# Side-chain swaps in a nanobody against a Telluria group transcriptional regulator

Target, a transcriptional regulator from the Telluria group: MPDARNYFCSIEVALDCISGKWKPAIVYRLKGGALRFTELHRQVPQASRKVLTEQLRQLEADGLVVRIALDDEVPRGVCYDLTAVAQGLLPALRLLHDWGIAHAQRQHLHLRLLDERADNEDAP

Starting nanobody, numbered sequentially: QVQLVESGGGSVQAGGSLRLSCAASGQTSGIRVLGWFRQAPGKEREGVAALLRRVGLKYYADSVKGRFTVSLDNAKNTVYLQMNSLKPEDTALYYCAAGTVFYPGRLLPEDYDYWGQGTQVTVSA

Predicted starting complex, target first:
């Protein structure tokens, strides 16, 4: 019963929501609005389609993304977008992102950053 | 804040066409969905069409499918409603609306955060 677990720190509650390997990246890529599954996968290419689907399913079950079926289109497909709850995480993720860049520079880490300048539909 | 200003309303004979415009200004970066609603006298405000901004996905009420088209001009930050084959029952005050969250499978006024003042469309028999 995962939701009945004790937490030692409120930060742990937030981290549990995004603790999957690709969950922070998925949420951050949706900051500008909905994406078709194929485009979301292009922006998280290190994840296989199977792994990405599993991570999205978990985020949907946790109320962080909504799945949008494209029933009126041929071929049929899906889009994903952030819920209002998940949009509340974006400022915290931005701070973690900025800290991570600075820390990587301090540690001389080689970063392969995906395009962070994807057009400009940022959450407030 | 976001400001929405509608234009293009007027009177037309049944079978005619009108094009409504809605110019969006202000802090629009958080807007995910743009929509059109209408309210006829004595009736509740009802959803007409919506456009999911980033992917361009469009939704229509059954009563307007095939007759109305929603579109977005990103350069002008303006959403349009092209209304063809107009009927007297399309007579209503038409509102532009914008939302920060999209809720699939519904076009409900409570899902939208910002509203224009409305523009009147009157279709005579």

All structures and binding outcomes here were predicted from modeled complexes, not measured.

Candidate 1. R54I and L57R changed CDR2 of the starting design, the first reference. Arg54 had hydrogen-bonded to the backbone of target Arg29 and Gly33 and packed against Gly32, Gly33 and Leu35; Leu57 had rested on target Leu70. Binding would probably be severely compromised. No reliable pose emerged, perhaps because isoleucine cannot donate arginine's side-chain hydrogen bonds.

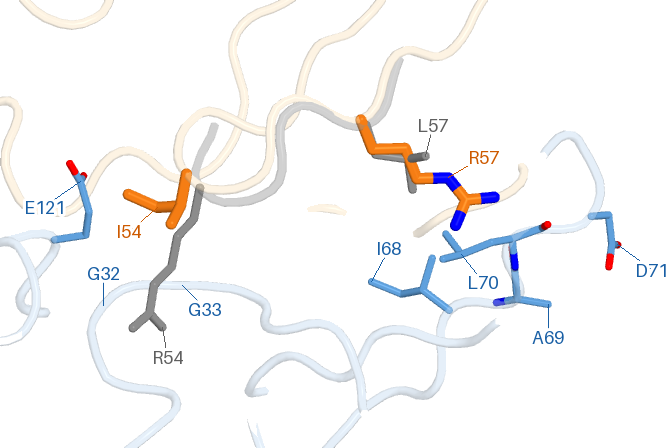
R54I and L57R overlaid on the reference pose near target Gly32, Gly33 and Leu70, with old side chains gray, new ones orange and target residues blue. Only one of the repeated predictions is pictured each time, with dashes for its possible hydrogen bonds; the text counts only contacts that most of the models share.

Candidate 2. S29L in CDR1 and Y59D in CDR2 replaced residues that grazed target Asp122 and Ile68, respectively. Predicted affinity came out behind the reference. The binder's placement became uncertain, which such marginal contacts did not explain.

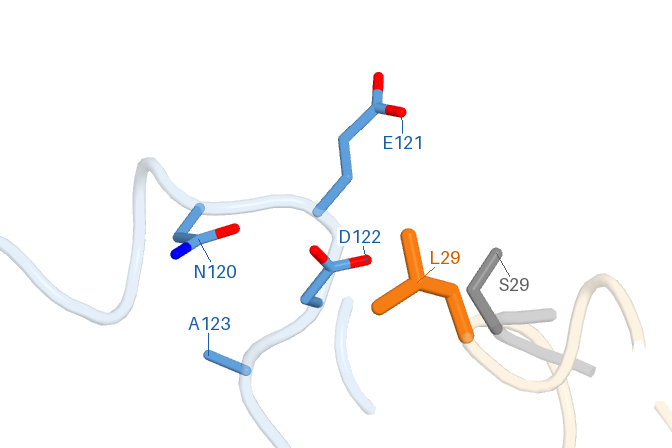
S29L near target Glu121 and Asp122.

Candidate 3. R32K and R53P were combined with the CDR3 swaps F102Q and P104A. In CDR1, Arg32 had formed a salt bridge with target Asp81 and hydrogen bonds to Gln87 and the Leu30 backbone. Arg53 had no steady partner, while Phe102 and Pro104 lay against target Ile68 and Val66. The modeled interface was far poorer, with no dependable pose. Disturbing all three loops obscured the cause.

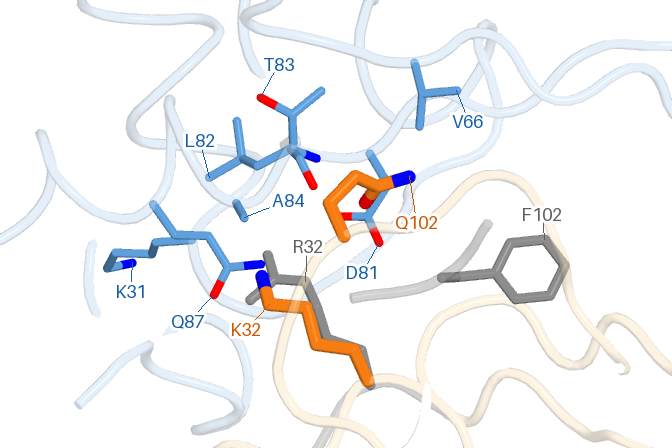
R32K and F102Q overlaid on the reference pose near target Val66, Asp81 and Gln87.

Candidate 4. R32K was paired with V55I, which enlarged a CDR2 valine seated on target Ala34 and Leu35. Predicted binding was badly impaired, and the complex could not be placed with confidence. Lysine kept the charge but may have been unable to bridge several partners as arginine's guanidinium group did.

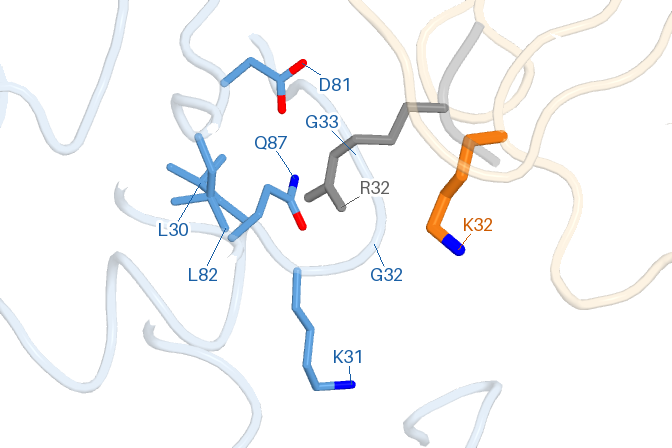
R32K near target Leu30, Asp81 and Gln87.

Candidate 5. R54H and Y59W replaced the arginine bonded to the target's Arg29 and Gly33 backbone and the tyrosine brushing its Ile68. The predicted interaction suffered greatly, leaving no convincing pose. Histidine was plausibly too short to reach those backbone groups, though the bulky tryptophan may have contributed.

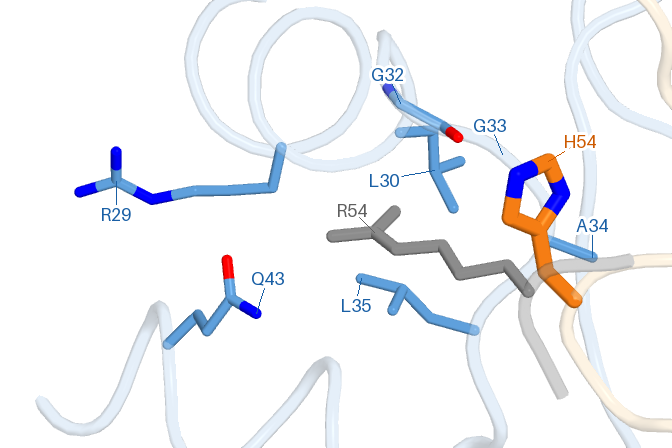
R54H near target Arg29, Gly33 and Leu35.

Candidate 6. S29D and F102T altered the serine skimming target Asp122 and the phenylalanine on target Ile68. The binder was expected to bind more tightly, and this became the reference. Thr102 kept the Ile68 contact while also packing against and hydrogen-bonding to target Asp81. Asp29 had no steady partner. Arg32 gained a bond to the target's Lys31 backbone, and Leu52 loosened from target Ala34. Threonine's methyl and hydroxyl probably suited this mixed nonpolar and acidic patch, although neither swap was tested alone.

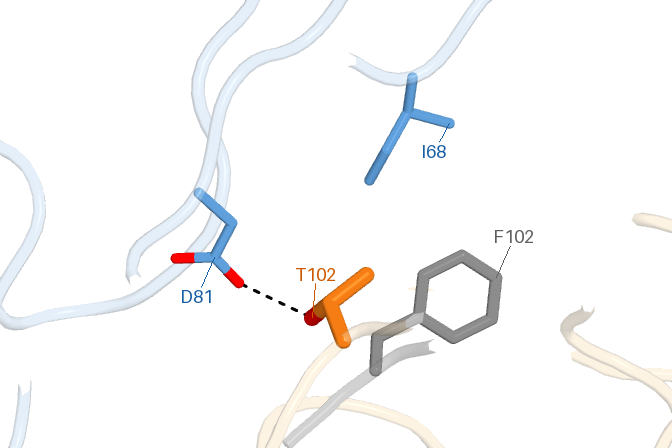
F102T beside target Ile68 and Asp81.

Candidate 7. R53K in CDR2 and R106S in CDR3 replaced arginines with no lasting target contact. Binding would probably be improved, so both were carried forward. Neither new residue engaged the target steadily, but Pro104 now packed against target Ile68. Any benefit was presumably indirect.

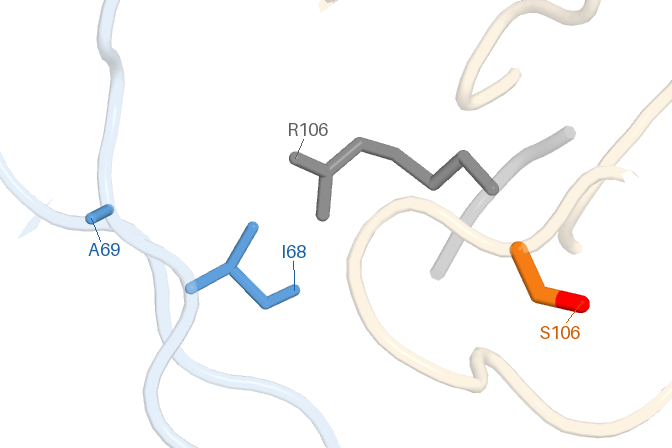
R106S with target Ile68 and Ala69.

Candidate 8. R54K and V101L changed the backbone-binding CDR2 arginine and a CDR3 valine resting on target Ala84. Predicted affinity fell far behind the reference, and no trustworthy pose was found. Positive charge alone may have been insufficient at position 54, or leucine may have crowded Ala84.

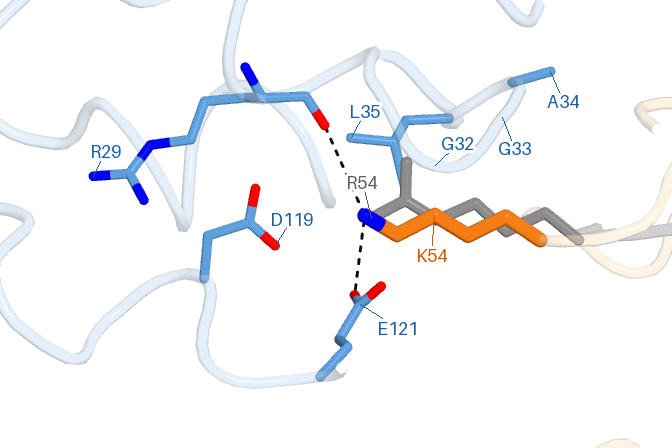
R54K near target Arg29, Gly33 and Leu35.

Candidate 9. R32P and V101T replaced the arginine paired with target Asp81 and the valine on target Ala84. The computed interface was much worse and lacked a settled pose. Proline could supply neither the salt bridge nor the hydrogen bonds, and threonine added polarity to a nonpolar contact; either could have mattered.

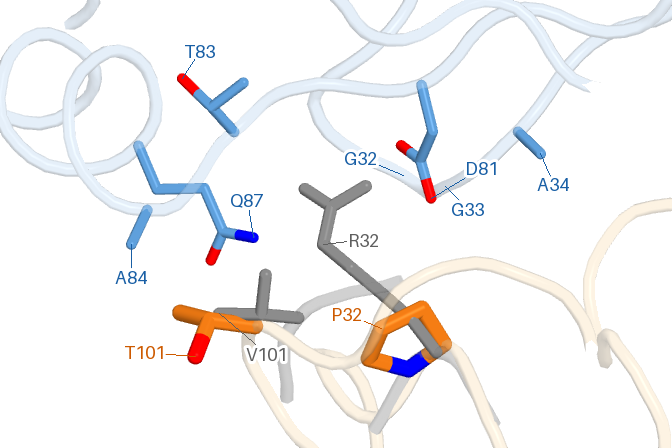
R32P and V101T overlaid on the reference pose near target Asp81, Ala84 and Gln87.

Candidate 10. R32K was joined by L52F, at a CDR2 leucine in faint contact with target Ala34 and Ile68. Modeled binding was sharply impaired, with no credible placement. Lysine's recurrence pointed toward Arg32's hydrogen-bond network, without clearing the larger phenylalanine.

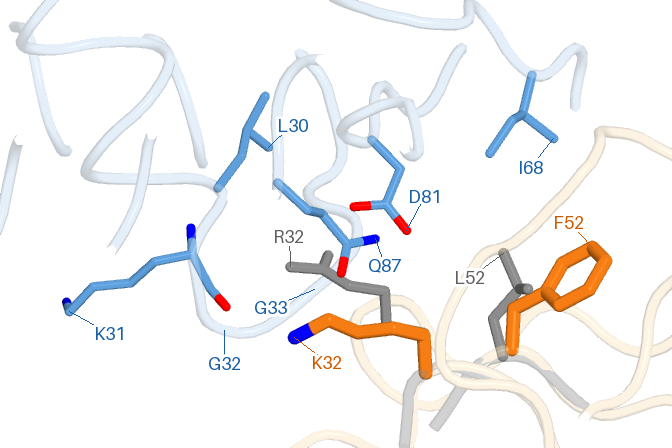
R32K and L52F overlaid on the reference pose near target Leu30, Ile68 and Asp81.

Candidate 11. L57I and T102S made conservative changes at the residues touching target Leu70 and Asp81, respectively. The predicted interaction suffered. Ile57 reached target Arg36 and Cys79 as well as Leu70, and Ser102 kept the Asp81 hydrogen bond, but Pro104 lost target Ile68. Threonine's methyl may have helped position CDR3, though the contacts did not settle this.

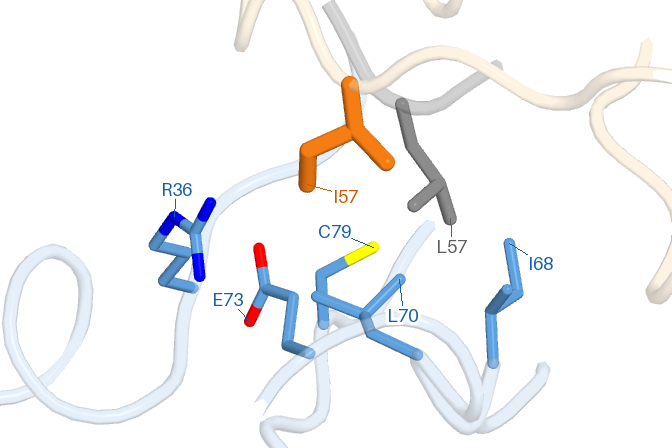
L57I beside target Arg36, Leu70 and Cys79.

Candidate 12. R32N and L52N put asparagine in place of the salt-bridging CDR1 arginine and the leucine grazing target Ala34 and Ile68. The binder was expected to bind far less tightly, and its pose was unresolved. Short, neutral Asn32 probably could not span target Asp81 and the Leu30 and Lys31 backbone.

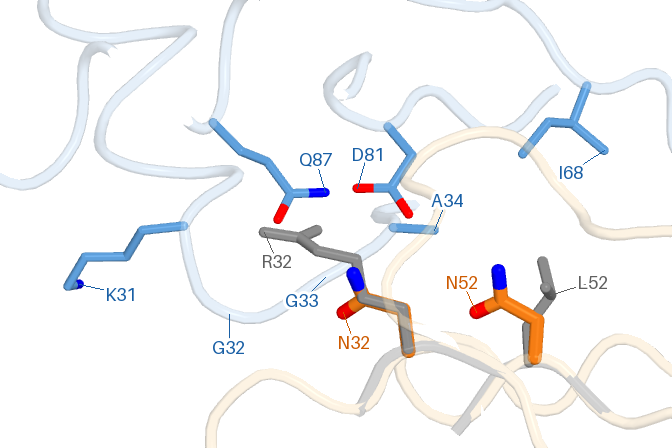
R32N and L52N overlaid on the reference pose near target Lys31, Ala34 and Asp81.

Candidate 13. G30S, L57P, K58L and Y112F spanned all three loops; of the old residues, only Leu57 had a steady contact, with target Leu70. Binding would probably be improved, and this became the reference. Pro57 only brushed Leu70, Leu58 lightly met target Ile68 through Leu70 and Asp72, and Ser30 and Phe112 had no steady partners. Framework Tyr60 gained a backbone hydrogen bond to target Asp72, and Arg54 bonded to the target's Gly32 backbone. Thr102 regained target Ile68 as Pro104 lost it. CDR2 may have settled more favorably, but no single swap could be credited.

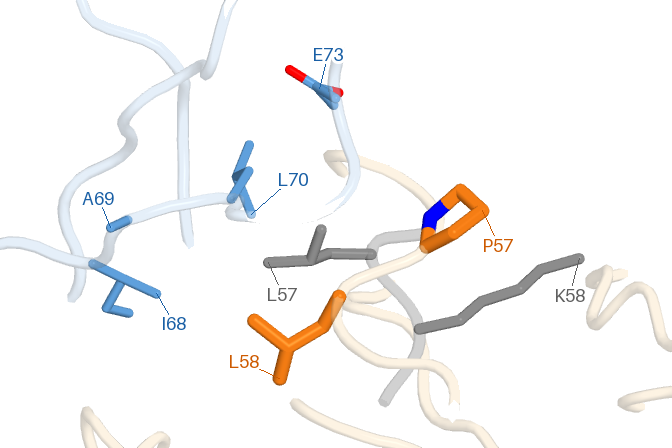
L57P and K58L beside target Ile68, Ala69 and Leu70.

Candidate 14. L52R, V55I, P57V and L58Y all lay in CDR2. Val55 had packed against target Ala34, Leu35, Arg36, Leu70 and Cys79, while the other three made glancing contacts around Leu70. Predicted affinity came out far behind. Arg52 formed a salt bridge with target Glu73, Tyr58 packed against it, and Val57 grazed target Val74, but Ile55 retained only Ala34 and Cys79. Tyr60 and Lys65 lost their links to target Asp72, and Arg54 its bond to target Gly32. The bulkier loop apparently traded a close fit for a less useful charge pair.

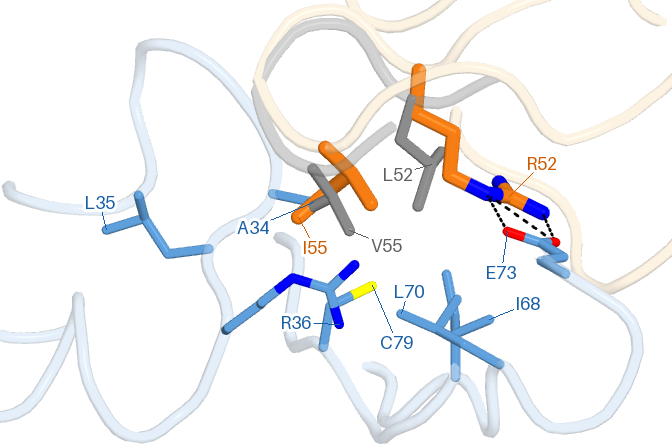
V55I and L52R near target Ala34, Glu73 and Cys79.

Candidate 15. R32K and L58K put lysine in place of the arginine bridging to target Asp81 and the leucine skimming target Ile68 through Leu70. The predicted interface was far weaker, with no firm pose. Earlier references had tolerated Lys58, making the loss of Arg32 the likelier cause.

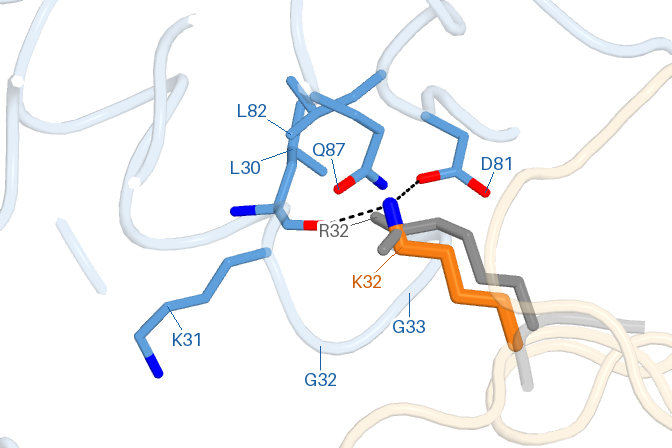
R32K near target Leu30, Lys31 and Asp81.

Candidate 16. R32T, L52I, L58Y and Y59F changed that same arginine and three CDR2 residues with light contacts, including target Leu70 and Asp72. Computed binding was heavily impaired, and the binder had no clear position. Threonine lacked Arg32's reach and charge, though the other swaps might have added to the loss.

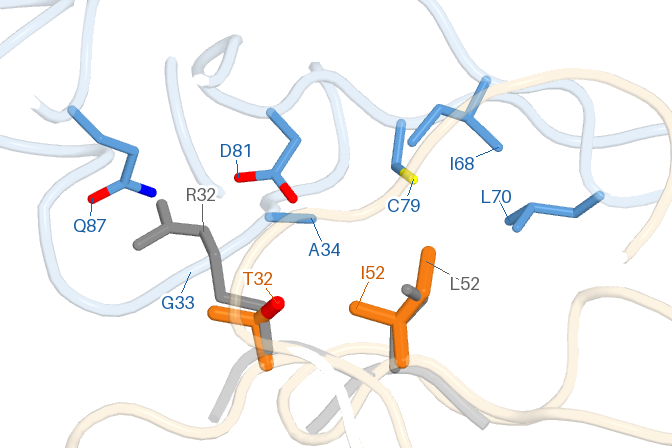
R32T and L52I near target Ala34, Leu70 and Asp81.

Candidate 17. R32G, L52F, R54S and T102A replaced both backbone-binding arginines, the leucine grazing target Ala34 and the threonine bonded to target Asp81. The modeled interaction suffered severely and yielded no reliable pose. Removing so many hydrogen-bond donors together was the probable reason.

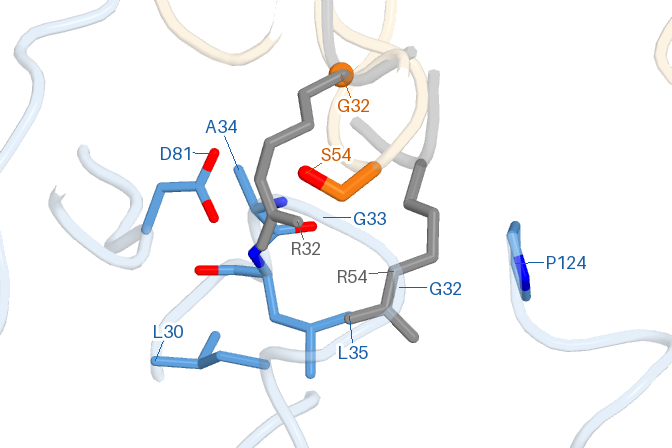
R54S and R32G overlaid on the reference pose near target Gly32, Gly33 and Asp81.

Candidate 13 was the best overall, carrying S29D, G30S, R53K, L57P, K58L, F102T, R106S and Y112F. It had a confidently modeled interface and was predicted to bind far better than the starting design.

Final sequence: QVQLVESGGGSVQAGGSLRLSCAASGQTDSIRVLGWFRQAPGKEREGVAALLKRVGPLYYADSVKGRFTVSLDNAKNTVYLQMNSLKPEDTALYYCAAGTVTYPGSLLPEDFDYWGQGTQVTVSA

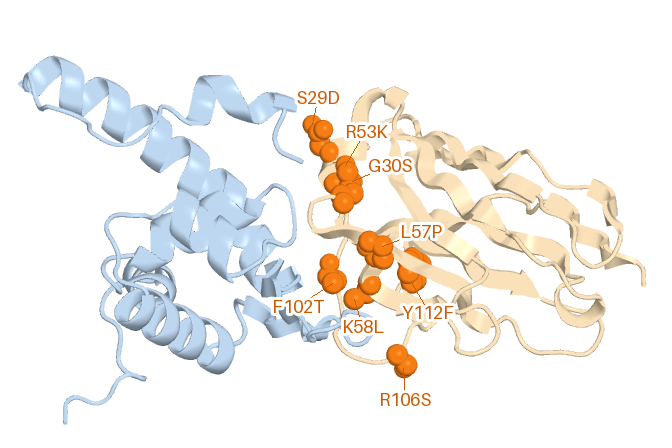
The final complex, with the target pale blue, the binder pale orange and side chains differing from the start as orange spheres.

The predictions favored arginine at binder positions 32 and 54, donating hydrogen bonds to the target backbone from Arg29 through Gly33, with Arg32 also pairing with target Asp81. Every candidate that replaced either, even with lysine, fared far worse, although each carried other swaps. The preferred nonpolar contacts were compact: Val55 against the target's Ala34, Leu35, Arg36, Leu70 and Cys79, Val101 on its Ala84, and Pro104 on its Val66. Position 102 appeared best served by threonine, which touched target Ile68 while bonding to Asp81. Binder Tyr60 and Lys65 held target Asp72, and the Thr100 backbone bonded to target Gln87. The models argued against enlarging residues 52 and 55, and against adding contacts around target Glu73 at the expense of this network.